Engineer: The target is a carrier domain-containing protein from Actinomycetes.

Target sequence: MSTAQDPATGPRARLAGLISAAMDGQLATAEILTARGTLTELGVNSLALLRLADTLEDEYGVEIDLADPAFYQESIDSLAARLVTG

Starting binder: SSEEEAEEYMELLEEQAEEIDEKEEEIKKSGLDSPELRELFREYREYLRFLKRKFDRSSGGNRRRRRRILRRFEQAFDEFEEEFERLLAAQ

The predicted pose of the binder on its target:
Amino acid sequence: MSTAQDPATGPRARLAGLISAAMDGQLATAEILTARGTLTELGVNSLALLRLADTLEDEYGVEIDLADPAFYQESIDSLAARLVTG
Amino acid sequence: SSEEEAEEYMELLEEQAEEIDEKEEEIKKSGLDSPELRELFREYREYLRFLKRKFDRSSGGNRRRRRRILRRFEQAFDEFEEEFERLLAAQ
Repeated sequence: MSTAQDPATGPRARLAGLISAAMDGQLATAEILTARGTLTELGVNSLALLRLADTLEDEYGVEIDLADPAFYQESIDSLAARLVTG
Repeated sequence: SSEEEAEEYMELLEEQAEEIDEKEEEIKKSGLDSPELRELFREYREYLRFLKRKFDRSSGGNRRRRRRILRRFEQAFDEFEEEFERLLAAQ
């Protein structure tokens, strides 16, 4: 059963779902939610990251600079933090 | 004008992206059939087509949005080239 801090809800969970969708379901939302490390270390490929950036810009109204190499080294947590600061 | 410049650049990017078709044709002629290469061509071609449609729908629209789409197209093609080279080297 989940802990008092259920990771299946909230901003992190929403983001994990978007990441899974960008991968065409190749990683389940639950796998992404429990992941440690960068998205690329988890297996999110370059094309999925591009699709994710498109989705995040549409959903959050932010601008993601894909010329910034830091985007390719995001973790789910660093990406979530970036979206809050927005 | 800024809109004409963006459209001219999209044309240049599409000309560059014709390399995807050329590389696919070369692979077929060479008999280097690979599931990974077929998936690469399919995925990137589909994504670049999606970006082109997005660009066309933005005609007369936000200049910043159009430039962002152009940058995304550029980057996707660069990543295609890198992945293509990587997959060939793995042969």

Analyst: All structures and binding changes here are computed predictions, and none is confirmed by measurement.

Engineer: The binder's Glu79, on helix 3, rests against target Ser46 and Leu50 and hydrogen-bonds to Tyr72. Does Glu79Ala render the binder less effective?

Analyst: No, it is predicted to be more effective, and this becomes the parent. Ala79 only grazes Ser46 and Leu50, while binder Arg71 gains a salt bridge to target Asp65. Holding a carboxylate beside a leucine may cost more than the hydrogen bond repays.

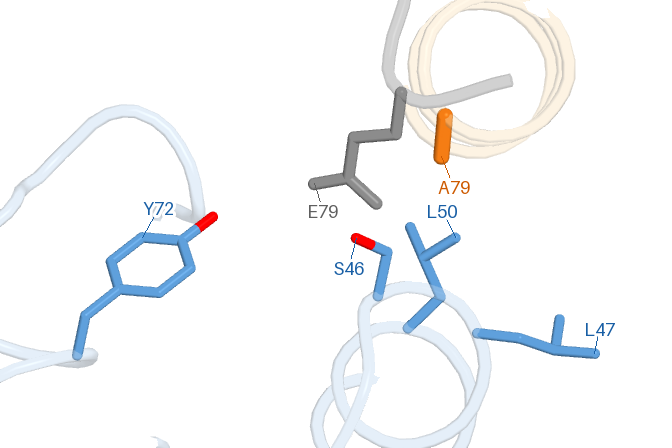
Glu79Ala near target Ser46, Leu47, Leu50 and Tyr72, with the old side chain gray, the new one orange and target residues blue. Dashes in these pictures mark polar contacts in a single prediction; the text follows the consensus of the predictions, so the two can differ.

Engineer: Binder Ala76, also on helix 3, just brushes target Leu50. After Ala76Val, how well does it bind?

Analyst: Far less well, by prediction, so the parent stays. No reliable bound arrangement emerges. Valine's branched side chain may be too bulky where the helix approaches the target.

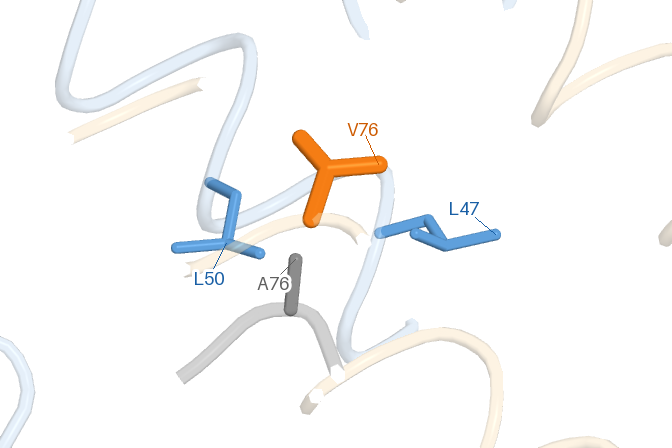
Ala76Val with target Leu47 and Leu50.

Engineer: Binder Glu43 and Tyr44, on helix 2, both lean on target Leu47, and binder Arg64 pairs with target Glu63. How do Glu43Ala, Tyr44Arg and Arg64Gly look together?

Analyst: Poor; predicted binding deteriorates, and we keep the parent. Ala43 and Arg44 hardly reach Leu47, and Gly64 makes no lasting contact. Binder Arg68 and Arg71 also lose their salt bridges to target Glu63 and Asp65. Weaker packing and lost charge pairs could both contribute.

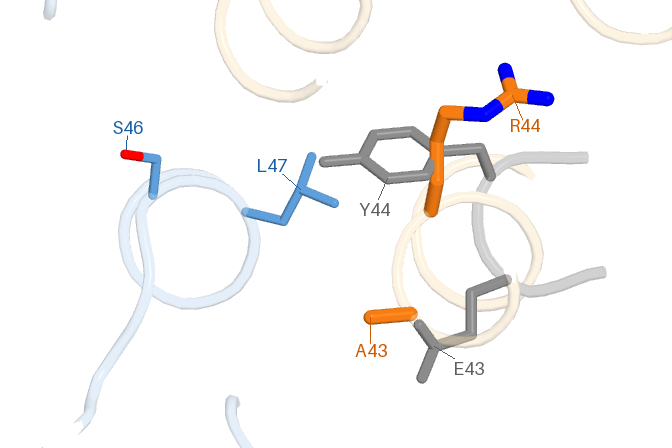
Glu43Ala and Tyr44Arg with target Ser46 and Leu47.

Engineer: On binder helix 3, Arg68 pairs with target Glu57 and Glu63, Arg71 with Asp65, and Arg72 with Asp54 and Glu57. Binder Arg72 also bonds to target Ile64's backbone and, like Gln75, touches target Leu66. Hypothetically, would Arg68Asn, Arg71Asn, Arg72Ile and Gln75Trp make binding worse or better?

Analyst: Much worse in the prediction, so they are dropped. The binder finds no convincing placement. Stripping positive charge from opposite an acidic surface is a likely cause, though the bulky tryptophan could also matter.

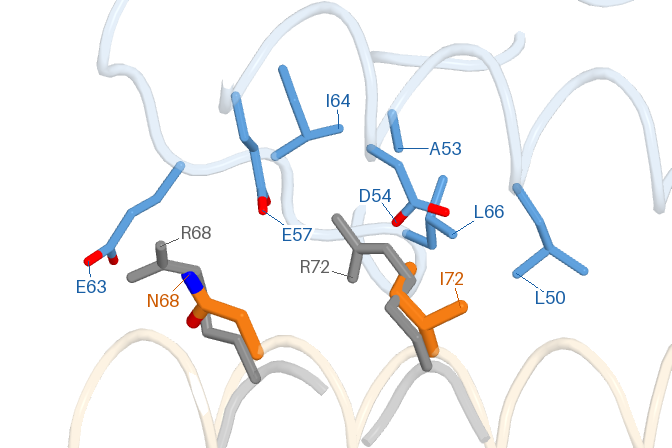
Arg72Ile and Arg68Asn laid onto the parent's pose, with target Leu50, Ala53, Asp54, Glu57, Glu63, Ile64 and Leu66.

Engineer: Binder Phe50 grazes target Asp54, and binder Glu83 grazes Asn45 and Ser46. Binder Arg64 and Arg65 pair with target Glu63 and Asp58, respectively. Would I regret ordering Phe50Trp, Arg64Met, Arg65Glu and Glu83Val?

Analyst: Probably; modelled binding gets worse, and the parent stands. Trp50 settles against Asp54 and Val83 against Asn45, but Met64 and Glu65 hold nothing, and binder Arg71 loses target Asp65. The added packing apparently cannot make up for the missing salt bridges.

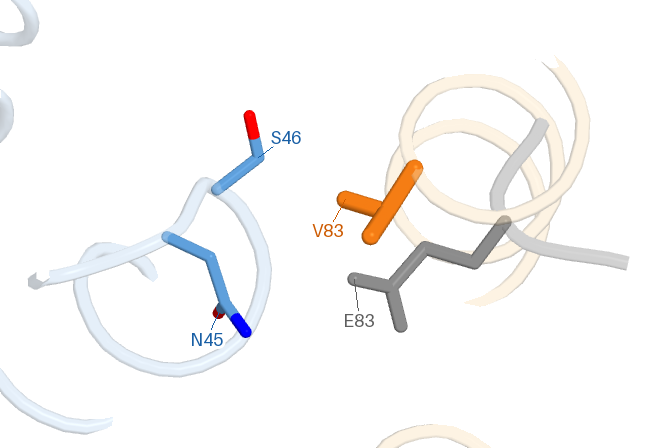
Glu83Val with target Asn45 and Ser46.

Engineer: Back to binder Glu43, lying against target Leu47. Does Glu43Gly render the binder less effective?

Analyst: No, the prediction is more effective, making this the new parent. Gly43 only skims target Leu47 and Arg51, while binder Tyr47 gains a hydrogen bond to the backbone of target Leu50. Removing a charged side chain from beside a leucine may let helix 2 seat better.

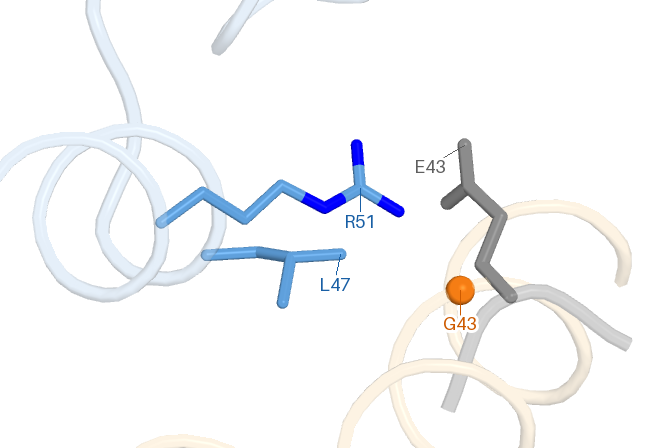
Glu43Gly with target Leu47 and Arg51.

Engineer: Binder Tyr44 also sits on target Leu47. After Tyr44Phe, how well does it bind?

Analyst: Probably less well than before, by computation, so this design is set aside. Phe44 still covers Leu47, and binder Ala79, Glu82 and Glu83 gain contacts around target Asn45 and Ser46. These contacts don't explain the decline.

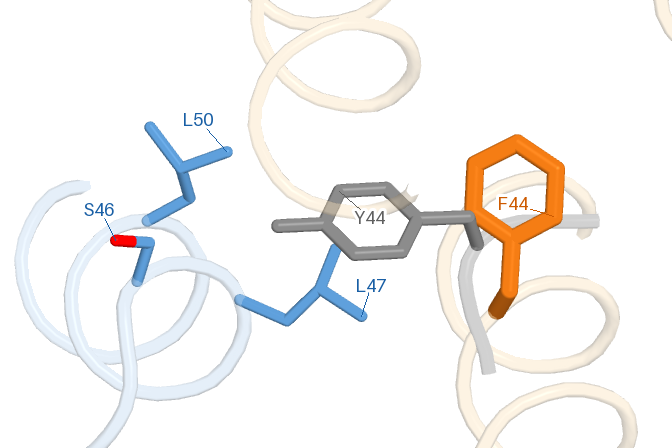
Tyr44Phe with target Ser46, Leu47 and Leu50.

Engineer: Binder Arg38 and Arg45 on helix 2, and Ile69 on helix 3, have no consistent target contact. How do Arg38Met, Arg45Lys and Ile69Arg look?

Analyst: Very poor; predicted binding falls sharply, and the parent is unchanged. None of the new side chains engages the target. Binder Tyr47 loses target Leu47 and its bond to Leu50's backbone, and binder Arg68 loses its bond to target Ile64's backbone. The effect seems indirect, with no single substitution identifiable as the cause.

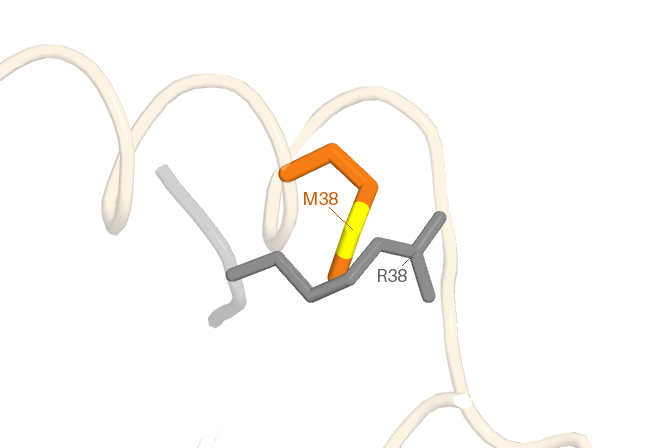
Arg38Met, with no target residue near enough to draw.

Engineer: Take binder Tyr44 again, on target Leu47. Would Tyr44Arg alone make binding worse or better?

Analyst: Far worse, computationally, so tyrosine stays. Arg44 still lies against Leu47, but binder Arg68 loses its bond to target Ile64's backbone. A flexible, charged side chain is probably a poor replacement for an aromatic ring against leucine.

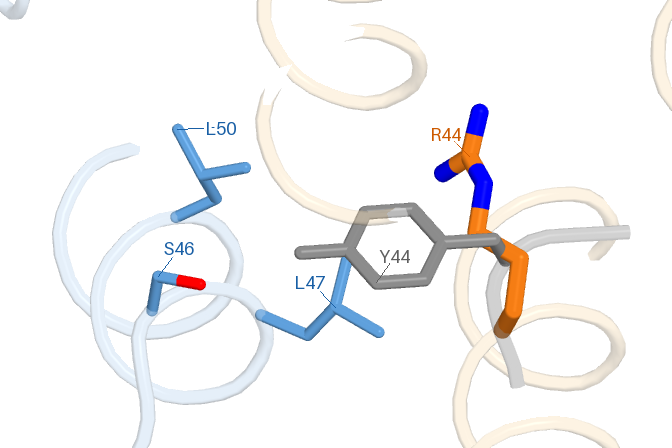
Tyr44Arg with target Ser46, Leu47 and Leu50.

Engineer: Binder Tyr9 on helix 1, Glu39 on helix 2 and Ile69 have no stable hold on the target. Would I regret ordering Tyr9Trp, Glu39Arg and Ile69Arg?

Analyst: Probably; predicted binding gets much worse, and we keep the parent. Trp9 stays clear, Arg39 touches target Asp24, and Arg69 pairs with target Asp58. However, binder Tyr47 again loses target Leu47 and the bond to Leu50's backbone, which may outweigh the new salt bridge.

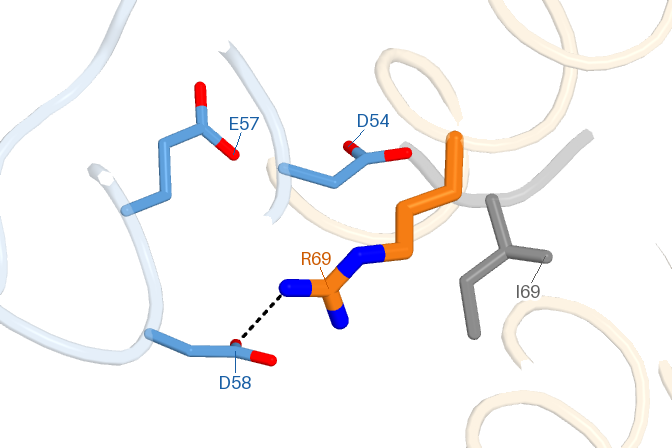
Ile69Arg with target Asp54, Glu57 and Asp58.

Engineer: Binder Tyr47 nestles against target Leu47, Leu50, Arg51 and Asp54, hydrogen-bonding to Asp54 and to Leu50's backbone. Does Tyr47Phe render the binder less effective?

Analyst: Yes, far less effective in the model, and it is discarded. No dependable complex is predicted. Only the hydroxyl is removed, which suggests this position needs a hydrogen-bonding group facing Asp54.

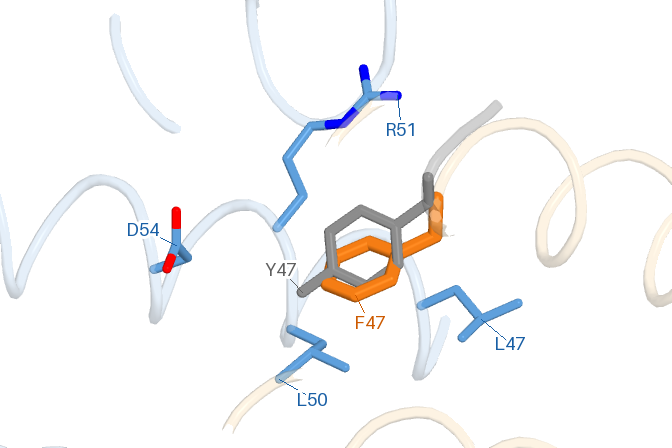
Tyr47Phe with target Leu47, Leu50, Arg51 and Asp54.

Engineer: In this parent, binder Leu40, Arg65 and Ile69 make no persistent target contact, while Tyr44 rests on target Leu47. After Leu40Gln, Tyr44Phe, Arg65Tyr and Ile69Arg, how well does it bind?

Analyst: Better than before, the prediction says, and all four carry forward. The binder shifts on the target. Gln40 hydrogen-bonds to Asn45, Phe44 spans Leu47 and Leu50, Tyr65 brushes Glu57, and Arg69 lies on Asp54 and pairs with Asp58. Binder Gln75 gains bonds to target Asp65 and Leu66's backbone, while binder Tyr47 gives up target Leu47, Arg51 and its backbone bond. Phe44 and Arg69 both appear in earlier losing designs, so their value probably depends on this combination and its new position.

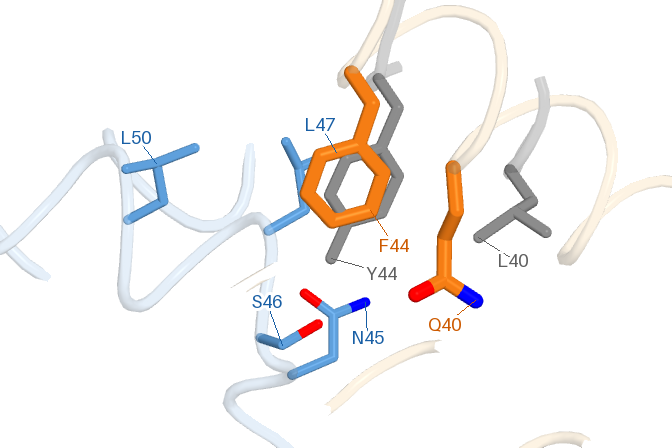
Tyr44Phe and Leu40Gln with target Asn45, Ser46, Leu47 and Leu50.

Engineer: Binder Arg64 pairs with target Glu63, and Arg69 with Asp58. Binder Arg72 pairs with target Asp54 and Glu57, touches Ala53 and Leu66, and bonds to Ile64's backbone. How do Arg64Gln, Arg69Lys and Arg72His look?

Analyst: Poor; expected binding deteriorates, so the arginines stay. Gln64 lets go of Glu63, although Lys69 pairs with both Asp54 and Asp58. His72 keeps the backbone bond but reaches Asp54 and Glu57 through hydrogen bonds instead of salt bridges. Histidine is mostly neutral, so reduced positive charge is again a plausible cause.

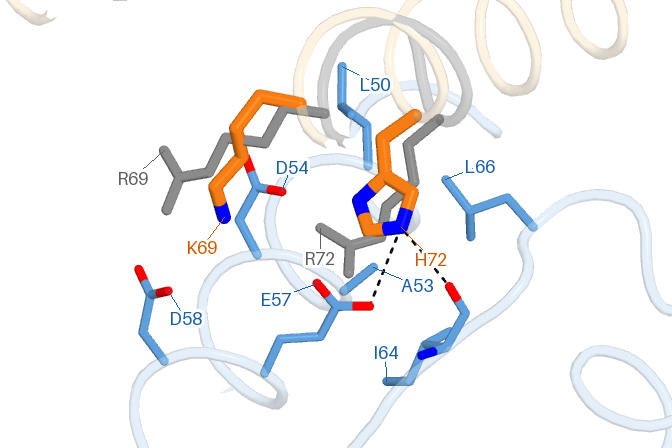
Arg72His and Arg69Lys with target Leu50, Ala53, Asp54, Glu57, Asp58, Ile64 and Leu66.

Engineer: Binder Arg67, on helix 3, has no regular partner on the target. Would Arg67Ile make binding worse or better?

Analyst: Neither; predicted binding is about the same, and the parent is retained. Ile67 doesn't engage the target either. An arginine on this helix seems dispensable when it has no acid to pair with.

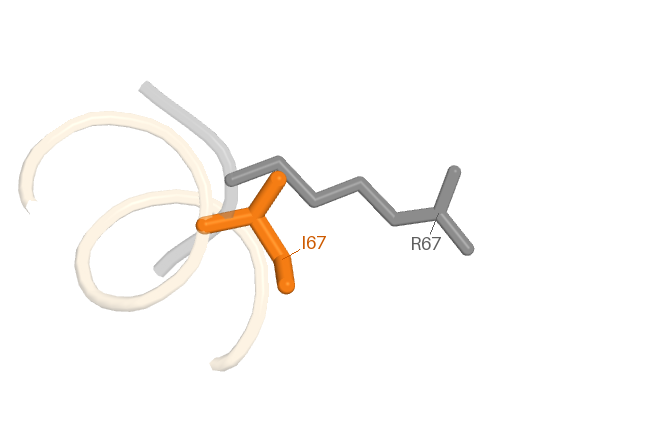
Arg67Ile, with no target residue within drawing range.

Engineer: Binder Glu39 sits near the like-charged target Asp24. Binder Tyr47 touches target Leu50 and hydrogen-bonds to Asp54, and binder Ala79 grazes target Ser46. Would I regret ordering Glu39Arg, Tyr47His and Ala79Leu?

Analyst: No, predicted binding improves, and this becomes the parent. Arg39 makes no lasting contact, but the like-charge pairing is gone. His47 keeps Leu50 and the hydrogen bond to Asp54, which phenylalanine cannot offer. Leu79 packs against target Tyr72, a nonpolar match for its ring. Binder Arg69 adds a salt bridge to target Glu57, and binder Arg72 reaches Leu50. Any of the three substitutions could contribute.

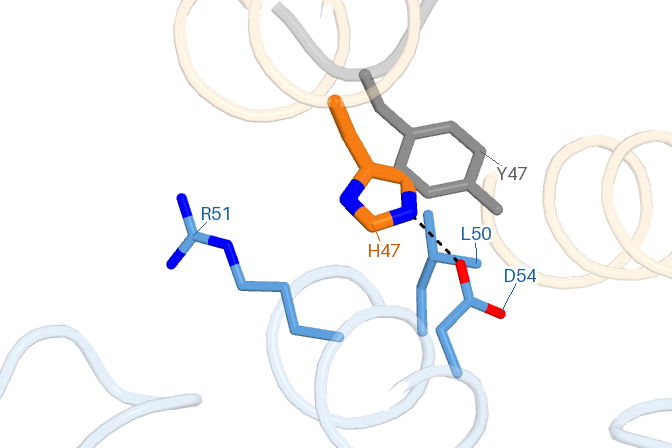
Tyr47His with target Leu50, Arg51 and Asp54.

Engineer: Binder Glu8, on helix 1, has no sustained target contact. Does Glu8Arg render the binder less effective?

Analyst: No; it is predicted to be about equally effective, and the parent stays. Arg8 also remains off the target, so the charge reversal is probably too remote to matter.

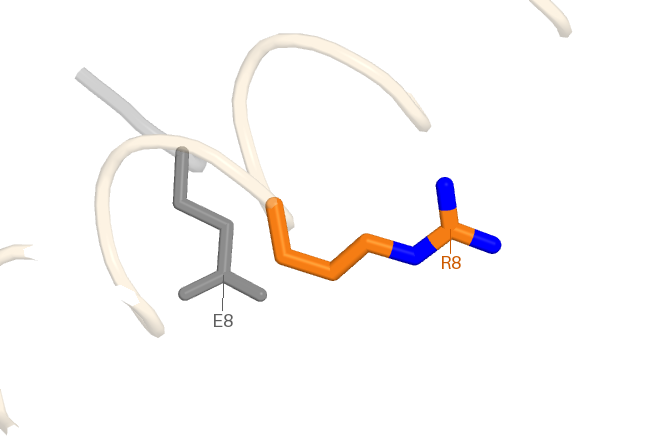
Glu8Arg, with no target residue close enough to show.

Engineer: Which design is best overall?

Analyst: The current parent, predicted to bind far better than the start, with a confidently modelled interface. It carries Glu39Arg, Leu40Gln, Glu43Gly, Tyr44Phe, Tyr47His, Arg65Tyr, Ile69Arg and Glu79Leu.

Final sequence: SSEEEAEEYMELLEEQAEEIDEKEEEIKKSGLDSPELRRQFRGFREHLRFLKRKFDRSSGGNRRYRRRRLRRFEQAFDLFEEEFERLLAAQ

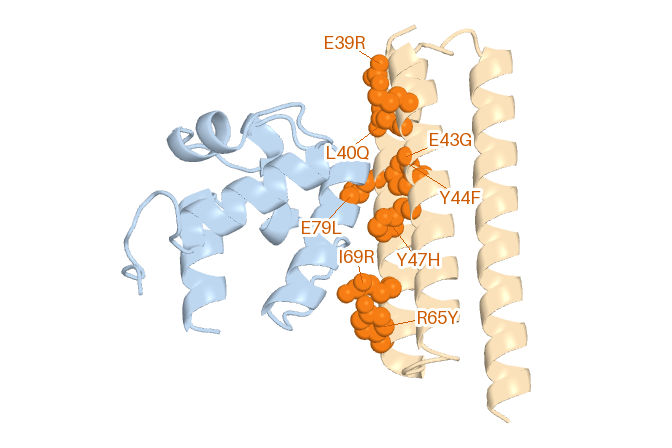
The final complex, with the target pale blue, the binder pale orange and side chains that differ from the start as orange spheres.

Engineer: What does this target want from a binder?

Analyst: The predictions favor positive charge facing its acidic patch. Binder Arg68, Arg69 and Arg72 together engage target Asp54, Glu57, Asp58 and Glu63. Polar side chains add hydrogen bonds, from binder His47 to Asp54, Tyr65 to Asp58, and Gln75 to Asp65 and Leu66's backbone.

They also favor nonpolar cover nearby: an aromatic ring at binder position 44 over target Leu47 and Leu50, binder Phe73 and a small Ala76 against Leu50, and binder Leu79 against target Tyr72.

On the binder, they argue against glutamate at 43 or 79, arginine at 44, valine at 76, a ring that cannot hydrogen-bond at 47, and removing arginines that pair with the target's acids. Phe44 and Arg69 are favored only in combination with other substitutions, so neither should be assumed to help alone.